# Fitting a minibinder to ribosomal protein bL9

The target is bL9, a protein of the large ribosomal subunit, here from Alphaproteobacteria. Its binding site spans helices, strands and loops, and mixes hydrophobic side chains with charged ones, mostly arginines.

Target sequence: MQVILLERVAKLGQMGEIVNVRDGYARNFLIPKGKALRATERTKASFEERRQQLEARNIEARNEATKLAGSVEGRSVVILRQASESAQLYGSVSSRDIAEAFTETGIALDRAQIRLEHPIKNLGLHDVIVALHPEVEVKVIVNVARSAEEADIQAGKAAPRTDEDEQDDEDEISRAIVDAVEQADA

The starting design is a 63-residue minibinder that meets the site with two helices: SELKERLQEMLEKTLFMYFDFMEEYGPLAKKYPEDEEFMKAFLGTKEMYKKMLLELQKAIEAQ

This is the structural model for those sequences.
């Protein structure tokens, strides 16, 4: 008897595959358990036509995701959180928080696209993988900081706070010494 | 028969709806099994589809 699988069955096949099985196995186990349905020539023909349509849509979706990946790769977002002196967040940053932060920047992401095994619990820069399509992944940067100024320092956009006068005199050695003393305990 | 033909059309439509549902939400269920509200809705909908498919097949075979 030919059956179409409604789910993966070990040693037999994947969901949507049509397989030949013994009549008793189908009638007494697979079908009653909701693991398969009897396949007919009509069902096979209808399924083949749909498979071709889905493949065409998937190719189109993958191409759109690849274009988006080129503009998203290496992008960063700032998330402001309160943290302890040891740079540990009192809460965390979840996939939902990351998706919302990127959406606010004009990059529409769903929390399901964010590859995050555990919520982020520390300040700093975090590399996060975003699945724009099952075959298209990109890396983005999540910058968790107490303030916008701290976020800029972490990203390398601003030097750690030093004695910043009007810039009449840029003595790199003096600033490095002051920065090392002041920022080492921050 | 005309009834059998209509039942077969319903079966095929329901089968495609089931596969669409599983392709869209199946990966999410694997990724977030701890989301109790989502998993309850997902499993309930999955069982509903399987039950509908089985009953439609039985009705067709009875014709």
């Amino acid at each position: 008897m030919q059956v179409i699988l409604l789910e993966r069955v070990a040693k037999l096949g994947q969901m949507g595959e049509i397989v030949n099985v013994r009549d008793g196995y189908a009638r007494n186990f697979l079908i009653p358990k909701g693991k398969a349905l009897r396949a007919t020539e009509r069902t096979k023909a209808s399924f083949e036509e749909r498979r071709q349509q889905l493949e065409a849509r998937n190719i189109e979706a993958r191409n759109e995701a690849t274009k988006l990946a080129g503009s998203v790769e290496g992008r960063s977002v700032v998330i402001l959180r309160q943290a302890s002196e040891s740079a540990q967040l009192y809460g965390s940053v979840s996939s939902r928080d990351i998706a919302e932060a990127f959406t606010e920047t004009g990059i529409a992401l769903d929390r399901a696209q964010i590859r995050l095994e555990h919520p982020i619990k520390n300040l700093g820069l975090h590399d996060v993988i975003v699945a724009l399509h099952p075959e298209v992944e990109v890396k983005v940067i999540v910058n968790v900081a107490r303030s916008a100024e701290e976020a800029d320092i972490q990203a390398g956009k601003a030097a750690p706070r030093t004695d910043e006068d009007e810039q009449d005199d840029e003595d790199e050695i003096s600033r490095a010494i002051v920065d090392a003393v002041e920022q080492a305990d921050a | 028969s005309e009834l059998k033909e209509r039942l077969q059309e319903m079966l095929e439509k329901t089968l495609f709806m089931y596969f669409d549902f599983m392709e869209e939400y199946g990966p999410l269920a694997k990724k977030y099994p701890e989301d109790e509200e989502f998993m309850k809705a997902f499993l309930g909908t999955k069982e509903m589809y399987k039950k509908m498919l089985l009953e439609l097949q039985k009705a067709i075979e009875a014709q």

All structures here are computed rather than measured, as is every verdict on binding. Each step applies its substitutions to the running best, initially the starting design.

## Around the target's R50 and E7

Binder F16, on the first helix, lies against the target's S46, F47 and R50. Might the F16→N variant be expected to bind more poorly?

No; it is predicted to bind better, and becomes the running best. N16 hydrogen-bonds to target R50, which also gains a contact with binder F19 and a salt bridge with binder E23. A small polar neighbour probably suits this arginine better than a bulky ring does.

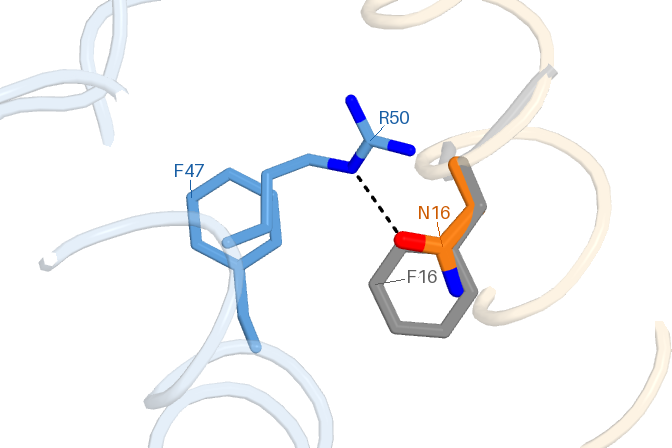
F16→N beside target F47 and R50, with the old binder laid onto the new pose; the old side chain is gray, the new one orange and target residues blue. These views use one predicted model apiece and draw its polar contacts as dashes; the text goes by what most predictions agree on, which may be fewer bonds.

Binder E34, in a loop, only grazes target R111, while binder K50, on the second helix, forms a salt bridge with target E7 and rests on G34, hydrogen-bonding to its backbone. Is E34→D + K50→Q better, worse or the same as the running best?

Better, by prediction, and both substitutions are carried forward. D34 has no lasting target contact. Q50 keeps the G34 contacts and hydrogen-bonds to E7, while binder Q8 gains a hydrogen bond to target T43. This step alone cannot divide the credit.

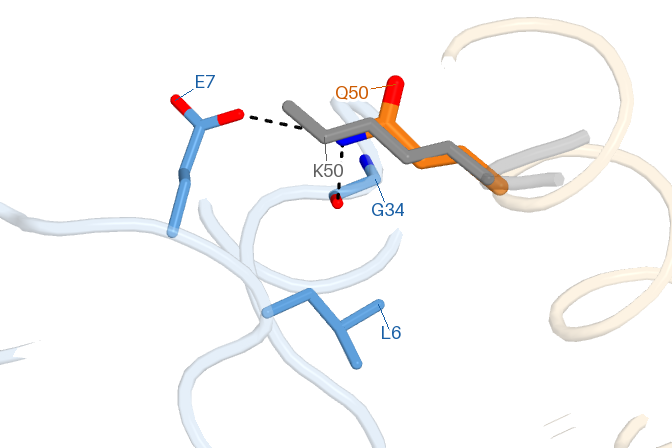
K50→Q beside target L6, E7 and G34.

Binder E23, on the first helix, forms salt bridges with target R50 and R57 and touches target L54. Does E23→Y retain, exceed or fall short of the binding of the running best?

Its computed binding falls short. Tyrosine merely brushes target R51 and L54, and binder F19 loses contact with R50. A neutral ring is presumably a poor replacement for a carboxylate serving two arginines.

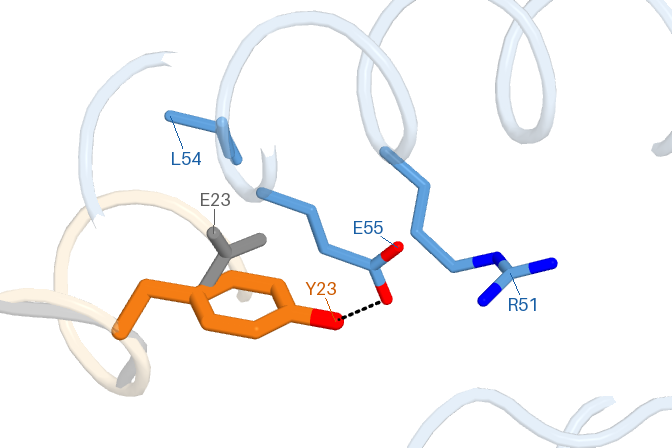
E23→Y near target R51, L54 and E55, with the old binder overlaid on the new pose.

Binder Q50 hydrogen-bonds to target E7 and the G34 backbone. Is Q50→K bad news for binding?

Yes, it is predicted to be. Lysine restores the E7 salt bridge and keeps the G34 contacts, but binder Q8 loses target T43 and binder L15 loses target L37. Because binder D34 stays, this step isolates a preference for glutamine. The amide may let the whole binder seat more favorably, outweighing a charge pair.

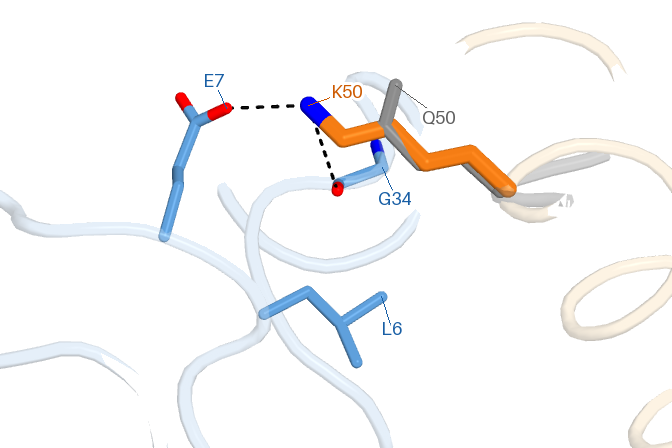
Q50→K beside target L6, E7 and G34.

Binder K46, on the second helix, forms a salt bridge with target E7. How does K46→N alter the interaction?

The modelled interaction is greatly diminished. N46 makes no steady contact with the target. Shorter and uncharged, asparagine probably cannot reach E7, leaving that acid without a positive partner on the binder.

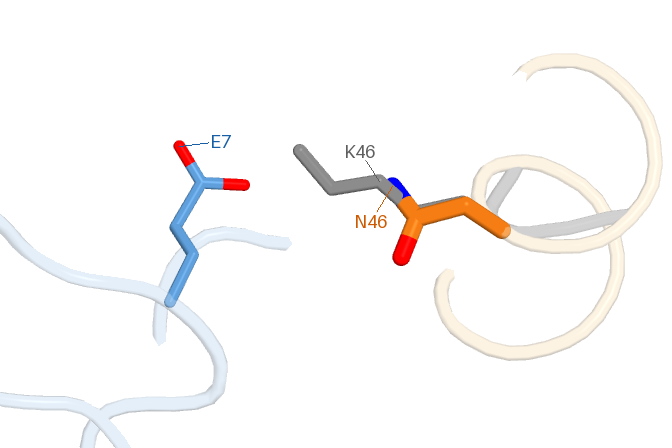
K46→N near target E7.

## Along the binder's first helix

Binder E5 forms a salt bridge with target R42. Might E5→D be expected to weaken binding?

No; predicted binding is similar, and the running best keeps E5. Aspartate makes the same bridge, suggesting that this position tolerates a shorter acid.

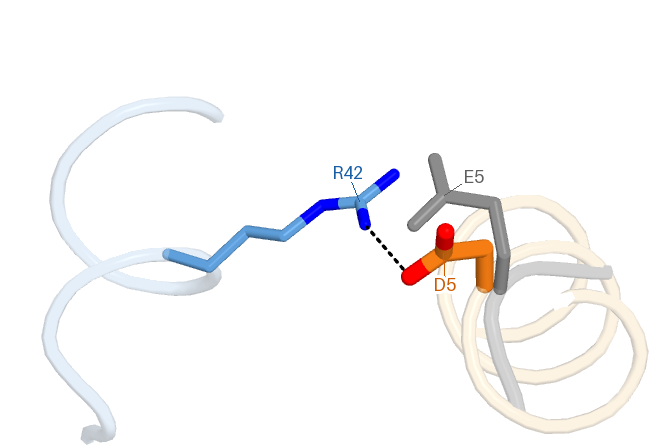
E5→D beside target R42, with the old binder overlaid on the new pose.

Binder F19 nestles among target L6, M15, G16, F47, R50 and L54. Is F19→T better, worse or the same for binding?

Worse, in the prediction. Threonine still touches F47, R50 and L54 but gives up L6, M15 and G16, and binder E23 loses its salt bridges. This small side chain seems unable to span the largely hydrophobic patch.

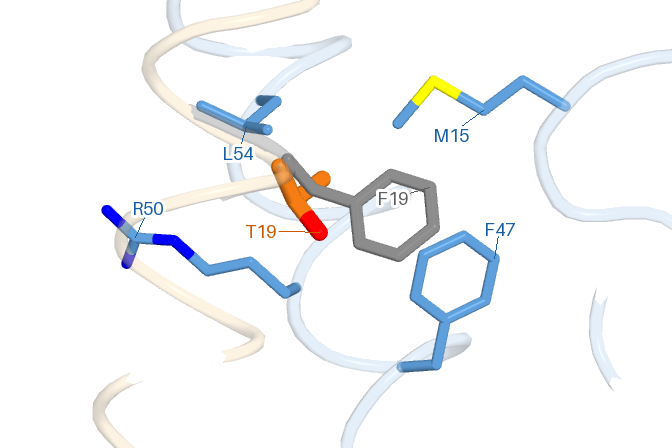
F19→T among target M15, F47, R50 and L54, with the old binder overlaid on the new pose.

Binder E12 lies against target R42 and S46 and forms a salt bridge with the arginine. Does E12→W retain, exceed or fall short of the running best?

Its predicted binding falls far short. Tryptophan contacts target S46 and F47 and hydrogen-bonds to the S46 backbone, but leaves R42, and binder Q8 loses its bond to target T43. The ring's new contacts apparently cannot repay the lost polar ones.

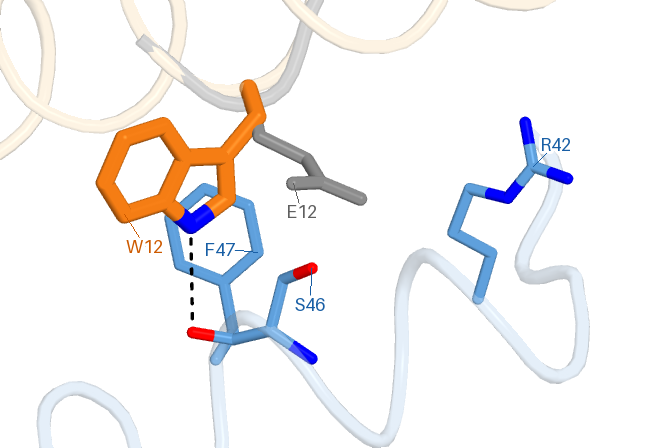
E12→W beside target R42, S46 and F47.

Binder N16 hydrogen-bonds to target R50. Is N16→F bad news for binding in the present running best?

Yes, much poorer binding is expected. The ring again lies on target S46, F47 and R50, while binder L15 loses F47 and binder F19 loses R50. Phenylalanine may crowd out its neighbours as well as forfeiting the hydrogen bond, in keeping with the first step.

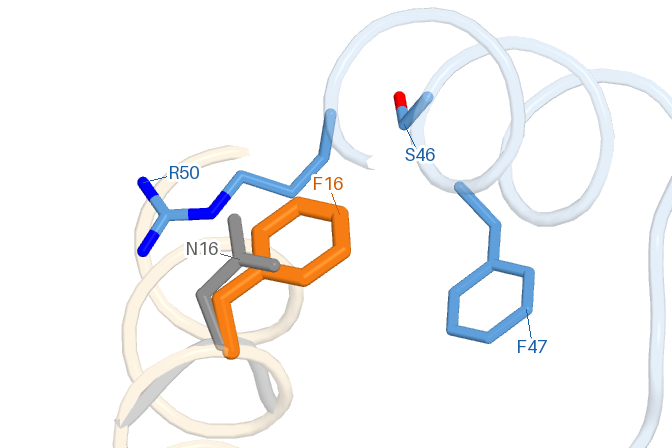
N16→F beside target S46, F47 and R50, with the old binder overlaid on the new pose.

## Across both binder helices

Binder E61, near the end of the second helix, forms a salt bridge with target R38. How does E61→Q alter the interaction?

The computed interaction is diminished. Glutamine scarcely reaches R38, and no other contact changes. Since the two side chains are similar in size, the missing charge is the likely cause.

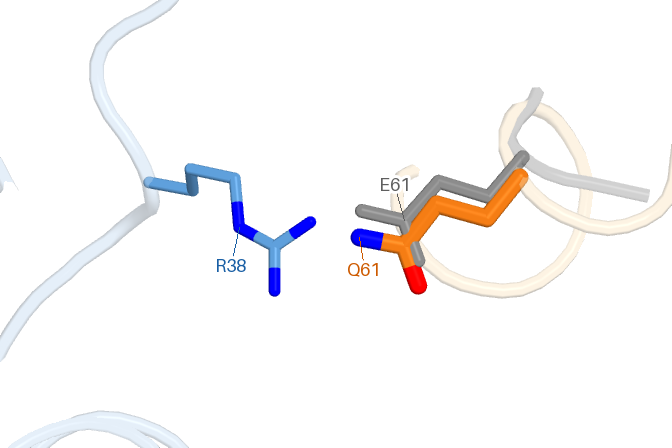
E61→Q near target R38.

Binder Q8 touches target R42 and hydrogen-bonds to T43, while binder E12 pairs with R42 and touches target S46. Might Q8→W + E12→Y be expected to bind more poorly?

Yes, poorer binding is expected. W8 rests on target T40 and R42, and Y12 on target S46 and F47. Trading a hydrogen bond and a salt bridge for aromatic contacts probably explains the loss, though neither substitution can be blamed individually.

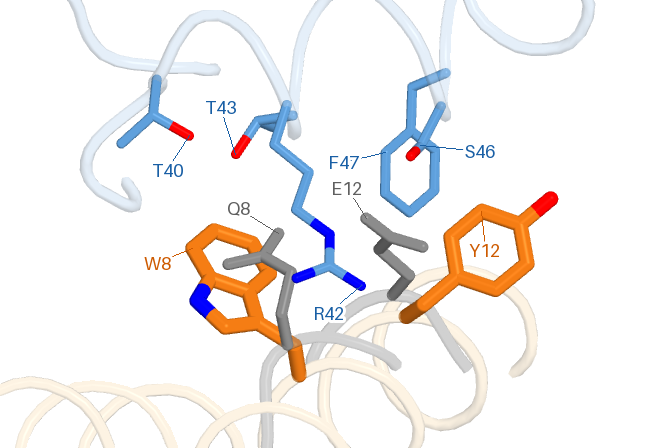
Q8→W + E12→Y beside target T40, R42, T43, S46 and F47.

Binder Q8 meets target R42 and T43, and binder L53, on the second helix, leans on target L6. Is Q8→D + L53→Y better, worse or the same as the running best?

Far worse, by prediction. Y53 keeps L6 and adds a hydrogen bond to the backbone of target G34, but D8 hardly touches R42. Binder E5 loses its R42 bridge, and binder Q57 its bond to the backbone of target R38. The short acid, the larger ring or both may shift the binder, and a new salt bridge from binder K31 to target D110 does not compensate.

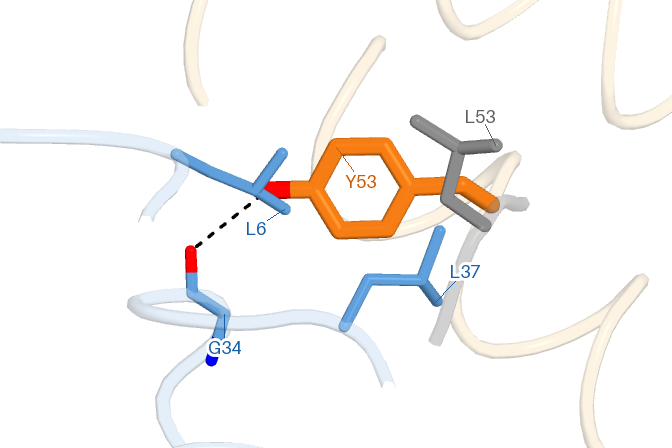
L53→Y beside target L6, G34 and L37.

Binder F19 covers the patch around target M15 and F47, and binder E61 pairs with target R38. Does F19→W + E61→Q retain, exceed or fall short of the running best?

Its modelled binding falls far short. W19 gains target I4 but loses target L54, the R38 bridge disappears, and binder L11 and L15 lose target L37 and F47, respectively. E61→Q alone cost less, so tryptophan probably adds a penalty, perhaps by displacing the first helix.

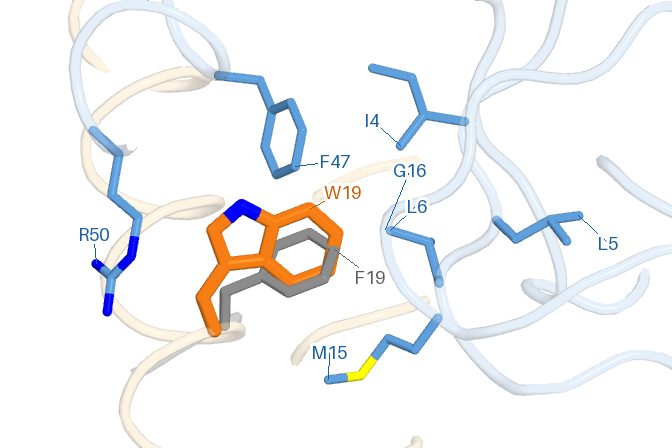
F19→W among target I4, L5, L6, M15, G16, F47 and R50.

Binder N16 hydrogen-bonds to target R50, and binder Q50 to target E7 and the G34 backbone. Is N16→G + Q50→W bad news for binding?

Yes, predicted binding is weaker. G16 only skims target F47 and R50. W50 lies on target P32 and G34 and bonds to the I31 backbone instead of its former partners. Losing either amide could matter, as could glycine's tendency to loosen helices.

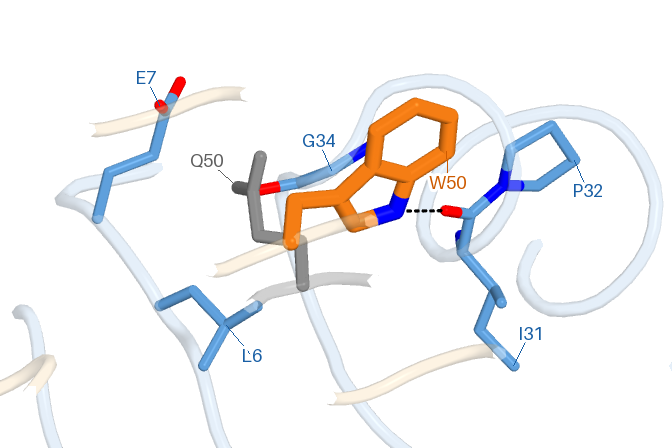
Q50→W beside target L6, E7, I31, P32 and G34.

Binder A41, on the second helix, has no sustained contact with the target. How does A41→S alter the interaction?

The predicted interaction is enhanced, and this variant becomes the running best. Serine has no steady target contact either, and no other contact changes, so the contacts do not explain the gain.

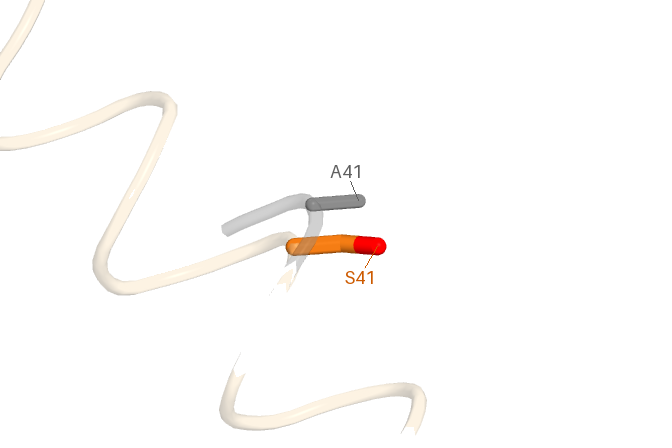
A41→S, with no target residue close enough to draw.

Binder E12 pairs with target R42 and touches S46, while binder Q50 bonds to target E7 and G34. Might E12→W + Q50→N be expected to bind more poorly?

Yes, far poorer binding is expected. W12 again leaves R42 to lie on target S46 and F47, and N50 keeps G34 but loses E7, perhaps for lack of reach. E12→W alone carried a large penalty earlier, so any added cost of asparagine is uncertain.

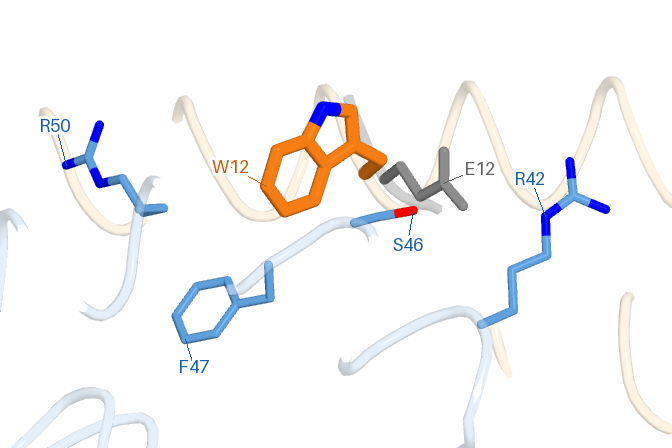
E12→W beside target R42, S46, F47 and R50.

## The whole interface

The overall best design carries F16→N + E34→D + A41→S + K50→Q and is predicted to bind far better than the start, with a confidently modelled interface.

Its sequence: SELKERLQEMLEKTLNMYFDFMEEYGPLAKKYPDDEEFMKSFLGTKEMYQKMLLELQKAIEAQ

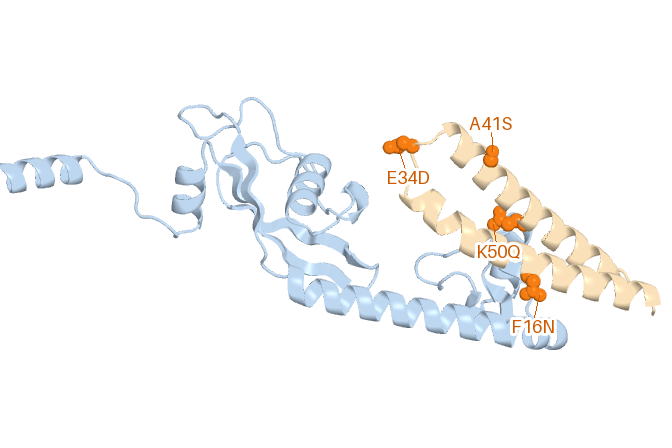
The final complex, with the target pale blue, the binder pale orange and side chains that differ from the start as orange spheres.

The predictions favor a hydrophobic centre with polar partners around it. Binder position 19 is best served by phenylalanine, which covers the patch around target L6, M15 and F47; threonine appears too small and tryptophan possibly too large. Binder L11, L15, Y18, M22 and L53 extend this surface, though none was varied alone.

Around that centre, the predictions favor acids at binder positions 12, 23 and 61, facing the target's arginines, and lysine at 46, facing target E7. Either acid serves at binder position 5. Amides are preferred at two binder positions: asparagine at 16 for target R50, and glutamine at 50 for target E7 and G34. Serine is favored at binder position 41 for no evident reason, and the contribution of binder D34 is unknown.

The main things to avoid, on these predictions, are aromatic rings in place of the polar partners, even when they add contacts, and neutral side chains at the charged binder positions 12, 23, 46 and 61.